Side-chain replacements in a nanobody against a Capnocytophaga RelE/ParE family toxin

The site on this type II toxin-antitoxin system RelE/ParE family toxin from Capnocytophaga poses a problem of mixed chemistry. Its largely helical surface sets hydrophobic side chains among acids, amides and hydroxyls, so a binder has to cover nonpolar area without leaving buried polar groups unpaired.

Target sequence: MWDVRWSFEAESQYIDILSFWIEHNFSNTYSQKIMKAVEEAEETLSQNPYIAEEKEDCKNGIYFKYRKIVILRNFSLIYIVREAVEIVAFWDNRQDPQKLEI

Starting nanobody (VHH): QVQLQESGGGLVQAGGSLRLSCAASGSISGFYFATWYRQAPGKQREWVATMFRGGRITYASSVEGRFTLSRDNAKNTVYLQMNSLKPEDTAVYYCNLWLDSEDYWGQGTQVTVSS

This is the structural model for those sequences.
Amino acid sequence: MWDVRWSFEAESQYIDILSFWIEHNFSNTYSQKIMKAVEEAEETLSQNPYIAEEKEDCKNGIYFKYRKIVILRNFSLIYIVREAVEIVAFWDNRQDPQKLEI
Amino acid sequence: QVQLQESGGGLVQAGGSLRLSCAASGSISGFYFATWYRQAPGKQREWVATMFRGGRITYASSVEGRFTLSRDNAKNTVYLQMNSLKPEDTAVYYCNLWLDSEDYWGQGTQVTVSS
Repeated sequence: MWDVRWSFEAESQYIDILSFWIEHNFSNTYSQKIMKAVEEAEETLSQNPYIAEEKEDCKNGIYFKYRKIVILRNFSLIYIVREAVEIVAFWDNRQDPQKLEI
Repeated sequence: QVQLQESGGGLVQAGGSLRLSCAASGSISGFYFATWYRQAPGKQREWVATMFRGGRITYASSVEGRFTLSRDNAKNTVYLQMNSLKPEDTAVYYCNLWLDSEDYWGQGTQVTVSS
């Protein structure tokens, strides 16, 4: 079983998304659905973090490799595999991709 | 299995204050969020406020500035401080915790604000 860890930035992004949907909907129902799907993804990654293909991107002249799982068709969970599974971003795919930080 | 018990409700005059407590039968240190809802007779359940495990708190616009959400992990309790109460705040208040991938609810506490 792999340990699954969130960076500070990824956890902040996750909480911001949960907060946005609670405020937008006046209910925590959709945010609970997001959390259940994220918990299922964390379980899957703890068992096999290599289920998603590795991708490469370049930002500000710096190349980096990452893996991605899509949550509820609308959210991207971005992670890397080191000593543990490190979740480095959580992103709403309907937002501007230029705001994604890894 | 965690059980939640709300308390601190009662009858108060408009402009008064109440402090609601949501006491858990076990540790709450691992919760993802703690939420208060309220339901007035004949109305749908209304979201009031949410506290996230990172300490971020969000409030419904109808209560922001008047209500304050807090917690005491040593007592396994979440609090809702309600100030400047209005008759419109009259409702049964429910505590909800998302903890250990499970959704827990209390049975509610009645708050009545007289004019």

All structures and binding outcomes here come from computed models of the complex and assessments of their interfaces, with nothing measured. Residues are numbered sequentially along each chain, not by an antibody scheme. Every replacement is in the binder, and each step is compared with the current lead. That is initially the starting nanobody, which the models cannot place reliably on the target.

Step 1. F52Y in CDR2 and N96D in CDR3 give a variant that is predicted to bind worse. One adds a hydroxyl to a ring and the other turns an amide into an acid. Neither design has a dependable placement, so contacts cannot explain the difference.

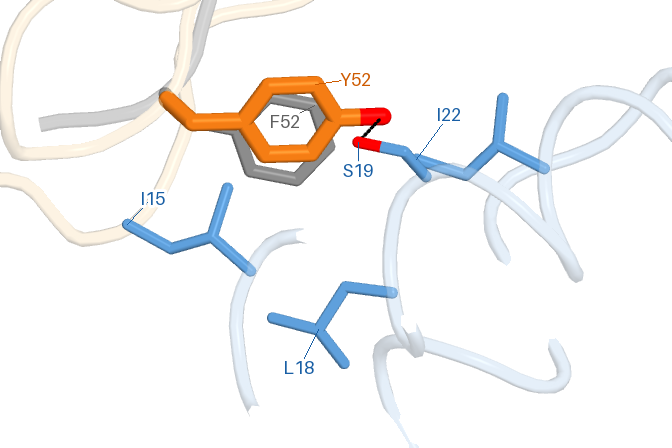
F52Y is shown with the old side chain in gray, the new one in orange, and target residues I15, L18, S19 and I22 in blue. Each close-up shows one of several predicted models, with close polar atoms joined by dashes; the description keeps to bonds found in a majority of the models.

Step 2. With R56Y in CDR2 and N96W in CDR3, the nanobody is predicted to bind worse. Two polar side chains become aromatic and a positive charge disappears, but the binding geometry remains uncertain and neither replacement can be singled out.

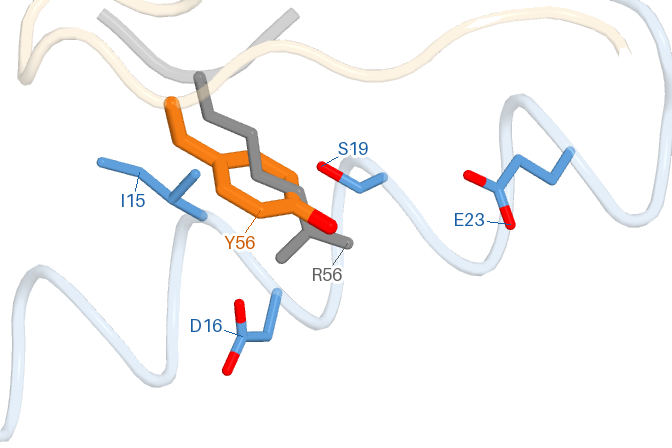
R56Y is shown with target residues I15, D16, S19 and E23.

Step 3. R53T, alone in CDR2, is predicted to bind worse. A long cationic side chain gives way to a short neutral one, with no trustworthy contacts to show why that matters. The starting sequence is still the current lead.

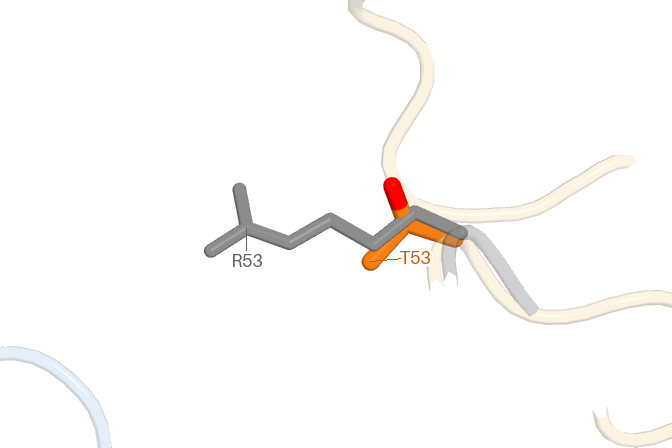
R53T is shown with the old binder laid onto the new pose and no target residue near enough to draw.

Step 4. G54N in CDR2 and D100N in CDR3 produce a design that is predicted to bind better. The complex now has a credible arrangement, in which binder N54 rests against target I15 and binder N100 has no consistent partner. The added side chain at 54 may help, as may removing a negative charge from a binder facing several acids, but the two effects are not separated. Both replacements enter the current lead.

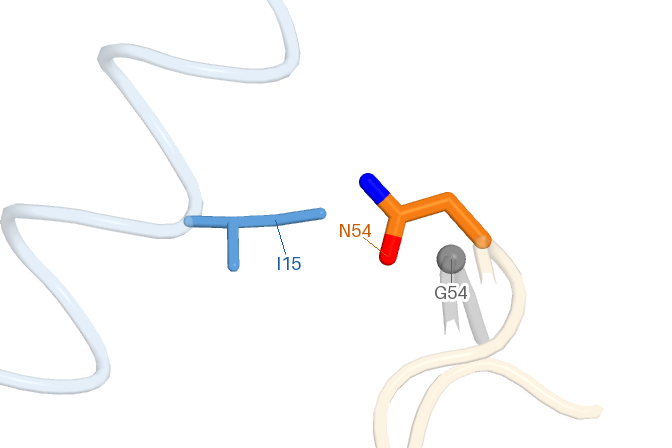
G54N is shown beside target I15.

Step 5. After W98N in CDR3, predicted binding is worse. Binder W98 lies across target Q32, M35 and K36 and donates a hydrogen bond to E39, whereas asparagine reaches only Q32, with which it forms a hydrogen bond. The nanobody also shifts: among other changes, its Y37 gives up a bond to the backbone of target N28 and meets target F26. The broad indole probably steadies this arrangement in a way that a small amide cannot.

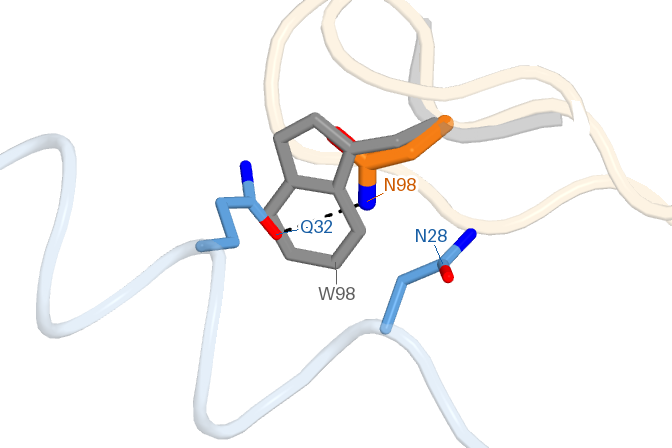
W98N is shown with target N28 and Q32, the old binder superimposed on the new pose.

Step 6. The R56Q variant is predicted to bind worse. Binder R56 lies against target I15 and D16 and forms a salt bridge with the latter, while the shorter, neutral glutamine only grazes S12, I15 and D16. Other contacts lapse too, including the hydrogen bond from binder T35 to target N28. This single replacement suggests that position 56 benefits from a positive charge with enough reach to meet the acid.

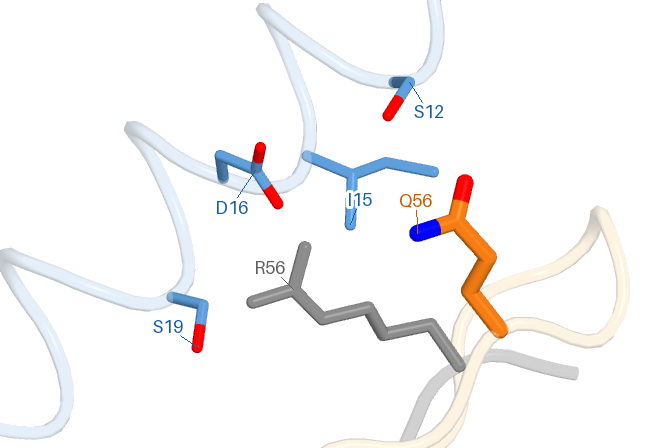
R56Q is shown with target S12, I15, D16 and S19.

Step 7. F33W in CDR1, combined with F52Y and R56D, is predicted to bind much worse. In the current lead, binder F33 covers target N28 and M35, and binder F52 covers target I15, L18 and S19. The variant has no reliable placement. An aspartate at 56 could repel target D16 and the enlarged aromatics could crowd their neighbors, but their shares of the loss are unknown.

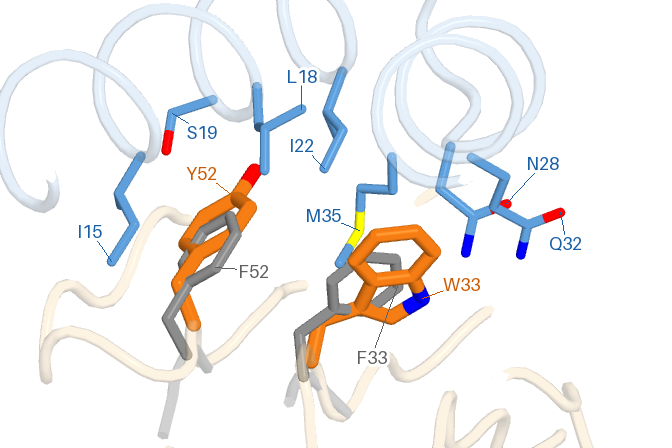
F52Y and F33W are laid onto the earlier design's pose, among target residues including I15, L18, N28 and M35.

Step 8. Pairing R56P with N96D makes predicted binding much worse. The salt bridge from binder R56 to target D16 and the hydrogen bond from binder N96 to target N28 give way to an unresolved interface. Proline removes the charge and restricts the backbone, while aspartate may be costly to bury, so either could be responsible.

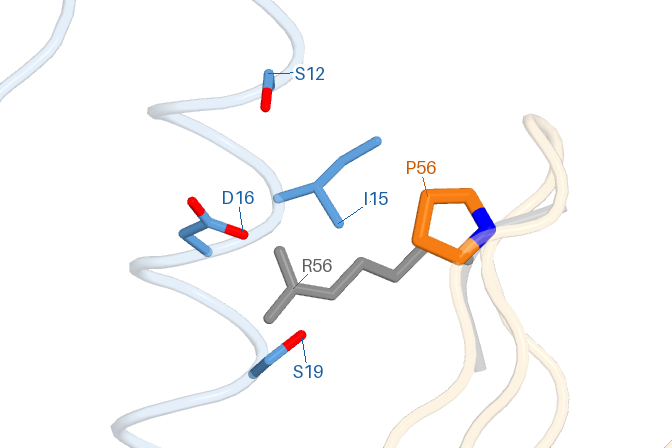
R56P is shown near target S12, I15, D16 and S19.

Step 9. A design carrying T35N in CDR1 and F52L is predicted to bind much worse. Beforehand, binder T35 hydrogen-bonds to target N28 and binder F52 sits over target I15, L18 and S19. Afterward, the models offer no convincing complex. Both replacements keep their general polarity, which suggests that shape matters at one or both positions.

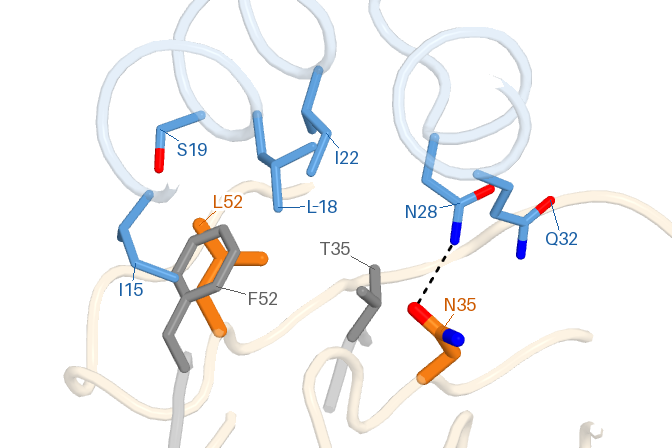
F52L and T35N are shown with target I15, L18, S19, I22, N28 and Q32.

Step 10. With F33M alone, the nanobody is predicted to bind much better. Methionine touches the same target residues as phenylalanine, N28 and M35, while new hydrogen bonds join binder Y32 to target E11 and binder N96 to target Q32. A plausible reading is that the flexible thioether chain fits this space more easily than a rigid ring and lets its neighbors settle. M33 is carried forward in the current lead.

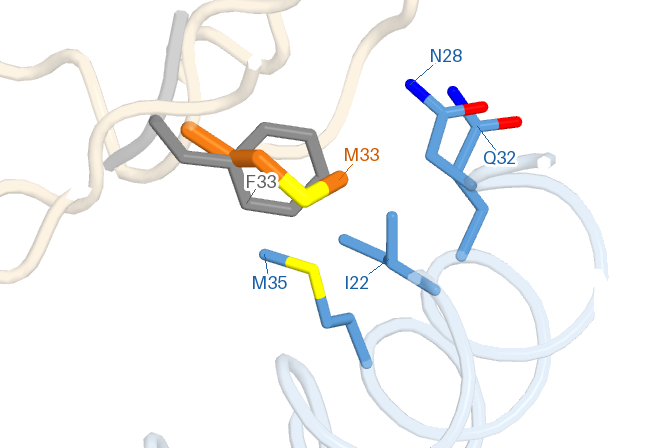
F33M is shown among target I22, N28, Q32 and M35.

Step 11. T35S, F52G and N54K together are predicted to bind much worse. The original residues supply a hydrogen bond to target N28, a ring over target I15, L18, S19 and I22, and a further contact with I15, respectively. The variant cannot be positioned with confidence. Deleting the ring is a likely cause, although the other two replacements may contribute.

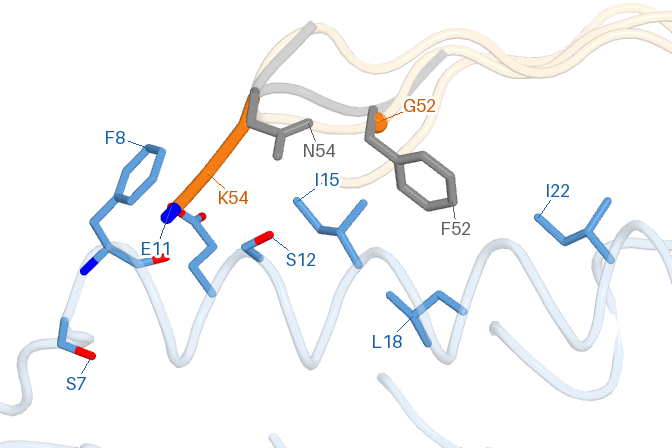
F52G and N54K are overlaid on the earlier design's pose, with target residues including E11, I15, L18 and I22.

Step 12. Y32L and M33L in CDR1, with T58I in CDR2, yield worse predicted binding. Binder L32 keeps target Y14 and M35 but loses I15 and the hydrogen bond to E11, and binder L33 keeps target M35 but loses N28. Binder I58 trades a hydrogen bond to target E23 for wider contact across S19, I22 and E23. Elsewhere, binder R56 gains a bond to target S19 while binder N96 loses its bond to target Q32. The losses appear to outweigh the gains, though no replacement is isolated.

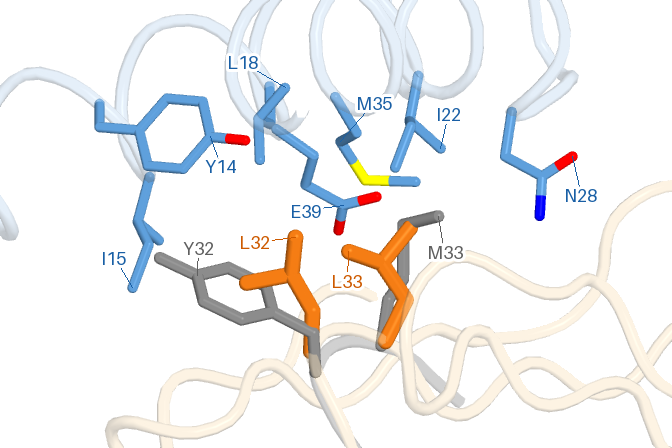
Y32L and M33L are shown with target residues including Y14, I15, N28 and M35.

Step 13. R53W with R56K is predicted to bind about as well as the current lead. Binder W53 exchanges a salt bridge with target E11 for a hydrogen bond and spreads over E11, Y14, I15 and L18. Binder K56 preserves the contact with target I15 and the salt bridge to D16. Binder M33 gains target S31 and Q32, but binder Y32 loses target E11, Y14 and I15. The tryptophan seems largely to take over the tyrosine's surface, which could explain the even result. The current lead is unchanged.

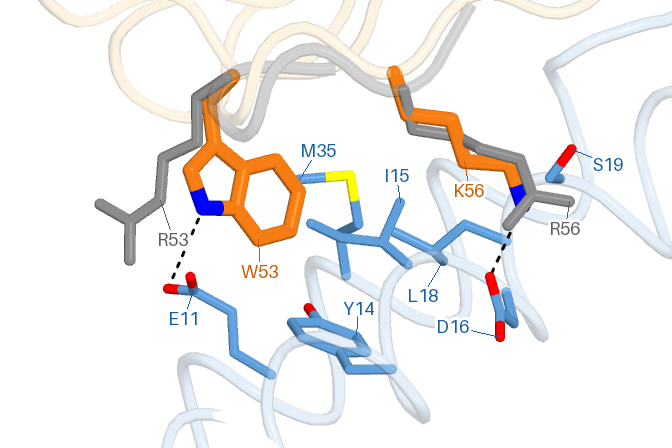
R53W and R56K are shown with target E11, Y14, I15, D16, L18, S19 and M35.

Step 14. When R53W, R56K and T58I are made together, the design is predicted to bind better. Binder W53 again replaces the salt bridge with a hydrogen bond and broad contact, now extending to target M35, while binder Y32 withdraws as before. Binder K56 keeps its bridge to target D16 and adds a hydrogen bond to S19. Binder I58 gives up threonine's bond to target E23 and lies along S19, I22 and E23, and binder F31 comes against target W6, E11 and Y14. Only T58I distinguishes this variant from step 13, so it tips the balance in this background, probably through added nonpolar contact. All three replacements pass into the current lead.

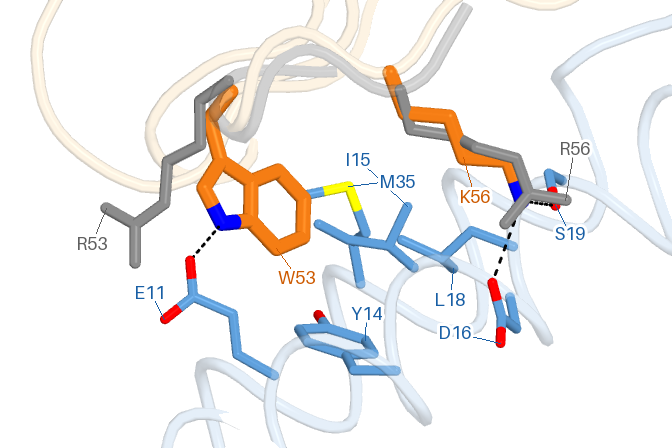
R53W and R56K are shown among target residues including E11, I15, D16, S19 and M35.

Step 15. T50Y in CDR2 is predicted to bind much worse. Tyrosine keeps threonine's contact with target I22 and adds both contact and a hydrogen bond with N28. However, binder F31 comes away from target W6, E11 and Y14. The larger side chain may act as a wedge, gaining locally while disturbing the fit elsewhere.

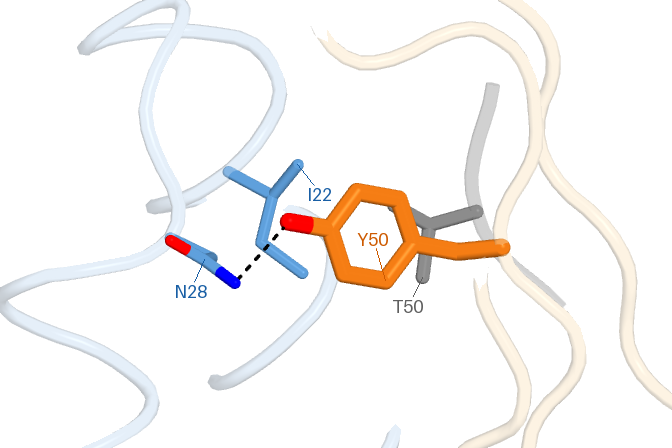
T50Y is shown beside target I22 and N28.

Step 16. Y32H, T35S and N100S leave the nanobody predicted to bind worse. Binder H32 meets target M35 more fully than the tyrosine does, binder S35 retains the hydrogen bond to target N28, and binder S100 loses only a marginal approach to target E39. These local changes explain little. Binder F31 again loses target W6, E11 and Y14, which may account for the decline but cannot be traced to one replacement.

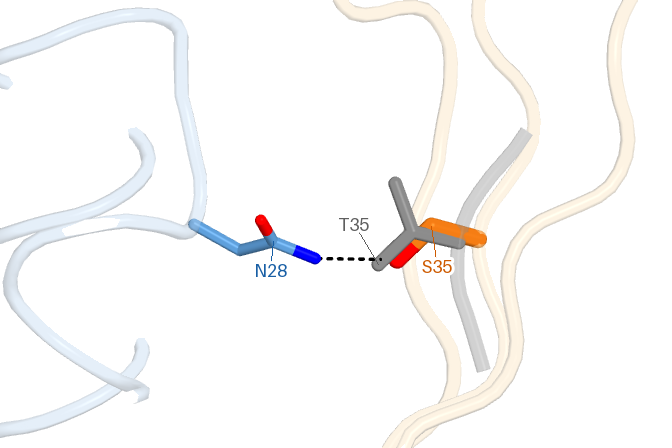
T35S is shown next to target N28.

Step 17. D103A in CDR3 leaves predicted binding about the same. Aspartate's hydrogen bond to target Q32 dwindles to a faint touch from alanine, and binder M33 loses contact with target N28. The bond may be worth little more than the interactions with water that it replaces. The current lead keeps D103.

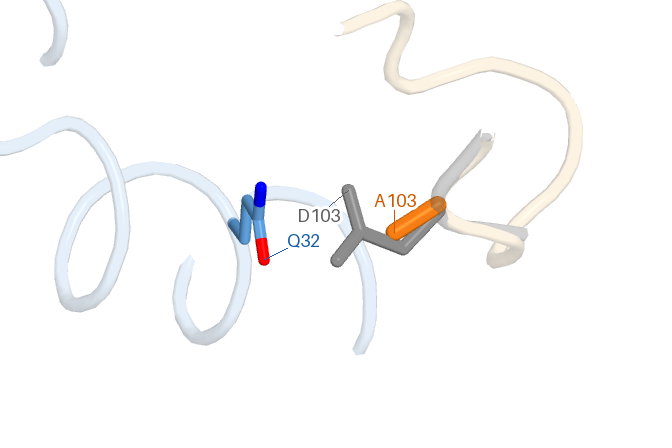
D103A is shown with target Q32.

Step 18. The F52R variant is predicted to bind much worse. Phenylalanine covers target I15, L18, S19 and I22, whereas with arginine no dependable complex emerges. A charged group is probably a poor match for this mostly aliphatic patch. The earlier tyrosine, leucine and glycine variants are consistent with a preference for phenylalanine, although each includes other replacements.

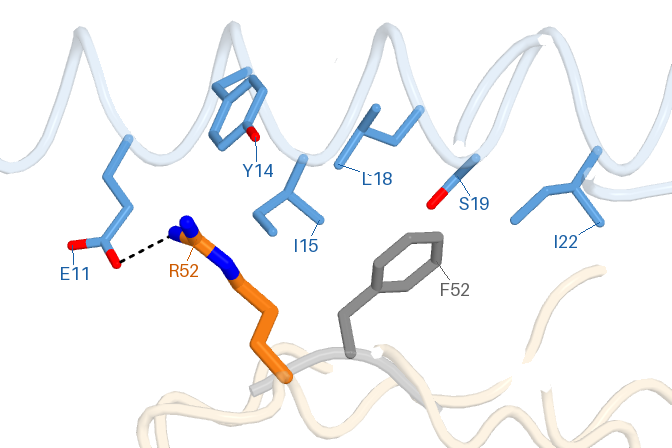
F52R is shown with target E11, Y14, I15, L18, S19 and I22.

The best design overall comes from step 14 and carries F33M, R53W, G54N, R56K, T58I and D100N. It is predicted to bind much better than the start, and its interface is modelled with confidence.

Final sequence: QVQLQESGGGLVQAGGSLRLSCAASGSISGFYMATWYRQAPGKQREWVATMFWNGKIIYASSVEGRFTLSRDNAKNTVYLQMNSLKPEDTAVYYCNLWLNSEDYWGQGTQVTVSS

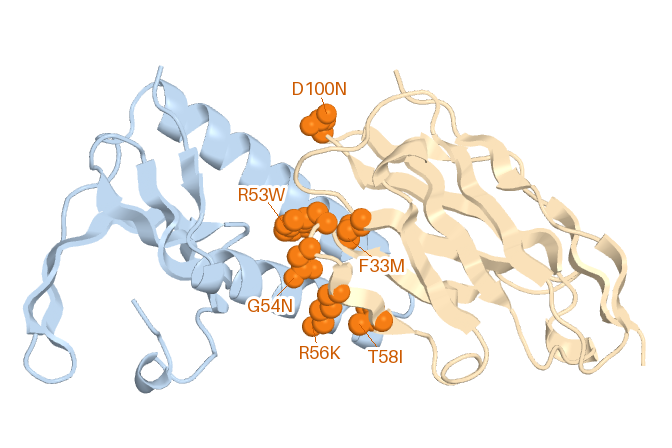
The whole final complex is shown with the target in pale blue, the binder in pale orange, and side chains that differ from the start as orange spheres.

The predictions favor a binder whose CDR2 covers target I15, L18 and I22 with nonpolar side chains: phenylalanine at 52, together with tryptophan at 53 and isoleucine at 58, whose benefit appears in combination. Beside this patch, they favor a long cation at binder position 56, either arginine or lysine, to pair with target D16. Around target M35, they prefer flexible methionine over phenylalanine at binder position 33 and a broad tryptophan at 98. The modelled interface also draws on hydrogen bonds from binder T35, Y37 and N96 to target N28, and on binder F31 against target W6, E11 and Y14. Binder N54 and N100 are supported as a pair, while the acid at 103 appears dispensable. The predictions argue against a charge at binder position 52, a bulky ring at 50, a small polar residue at 98 and loss of the positive charge at 56.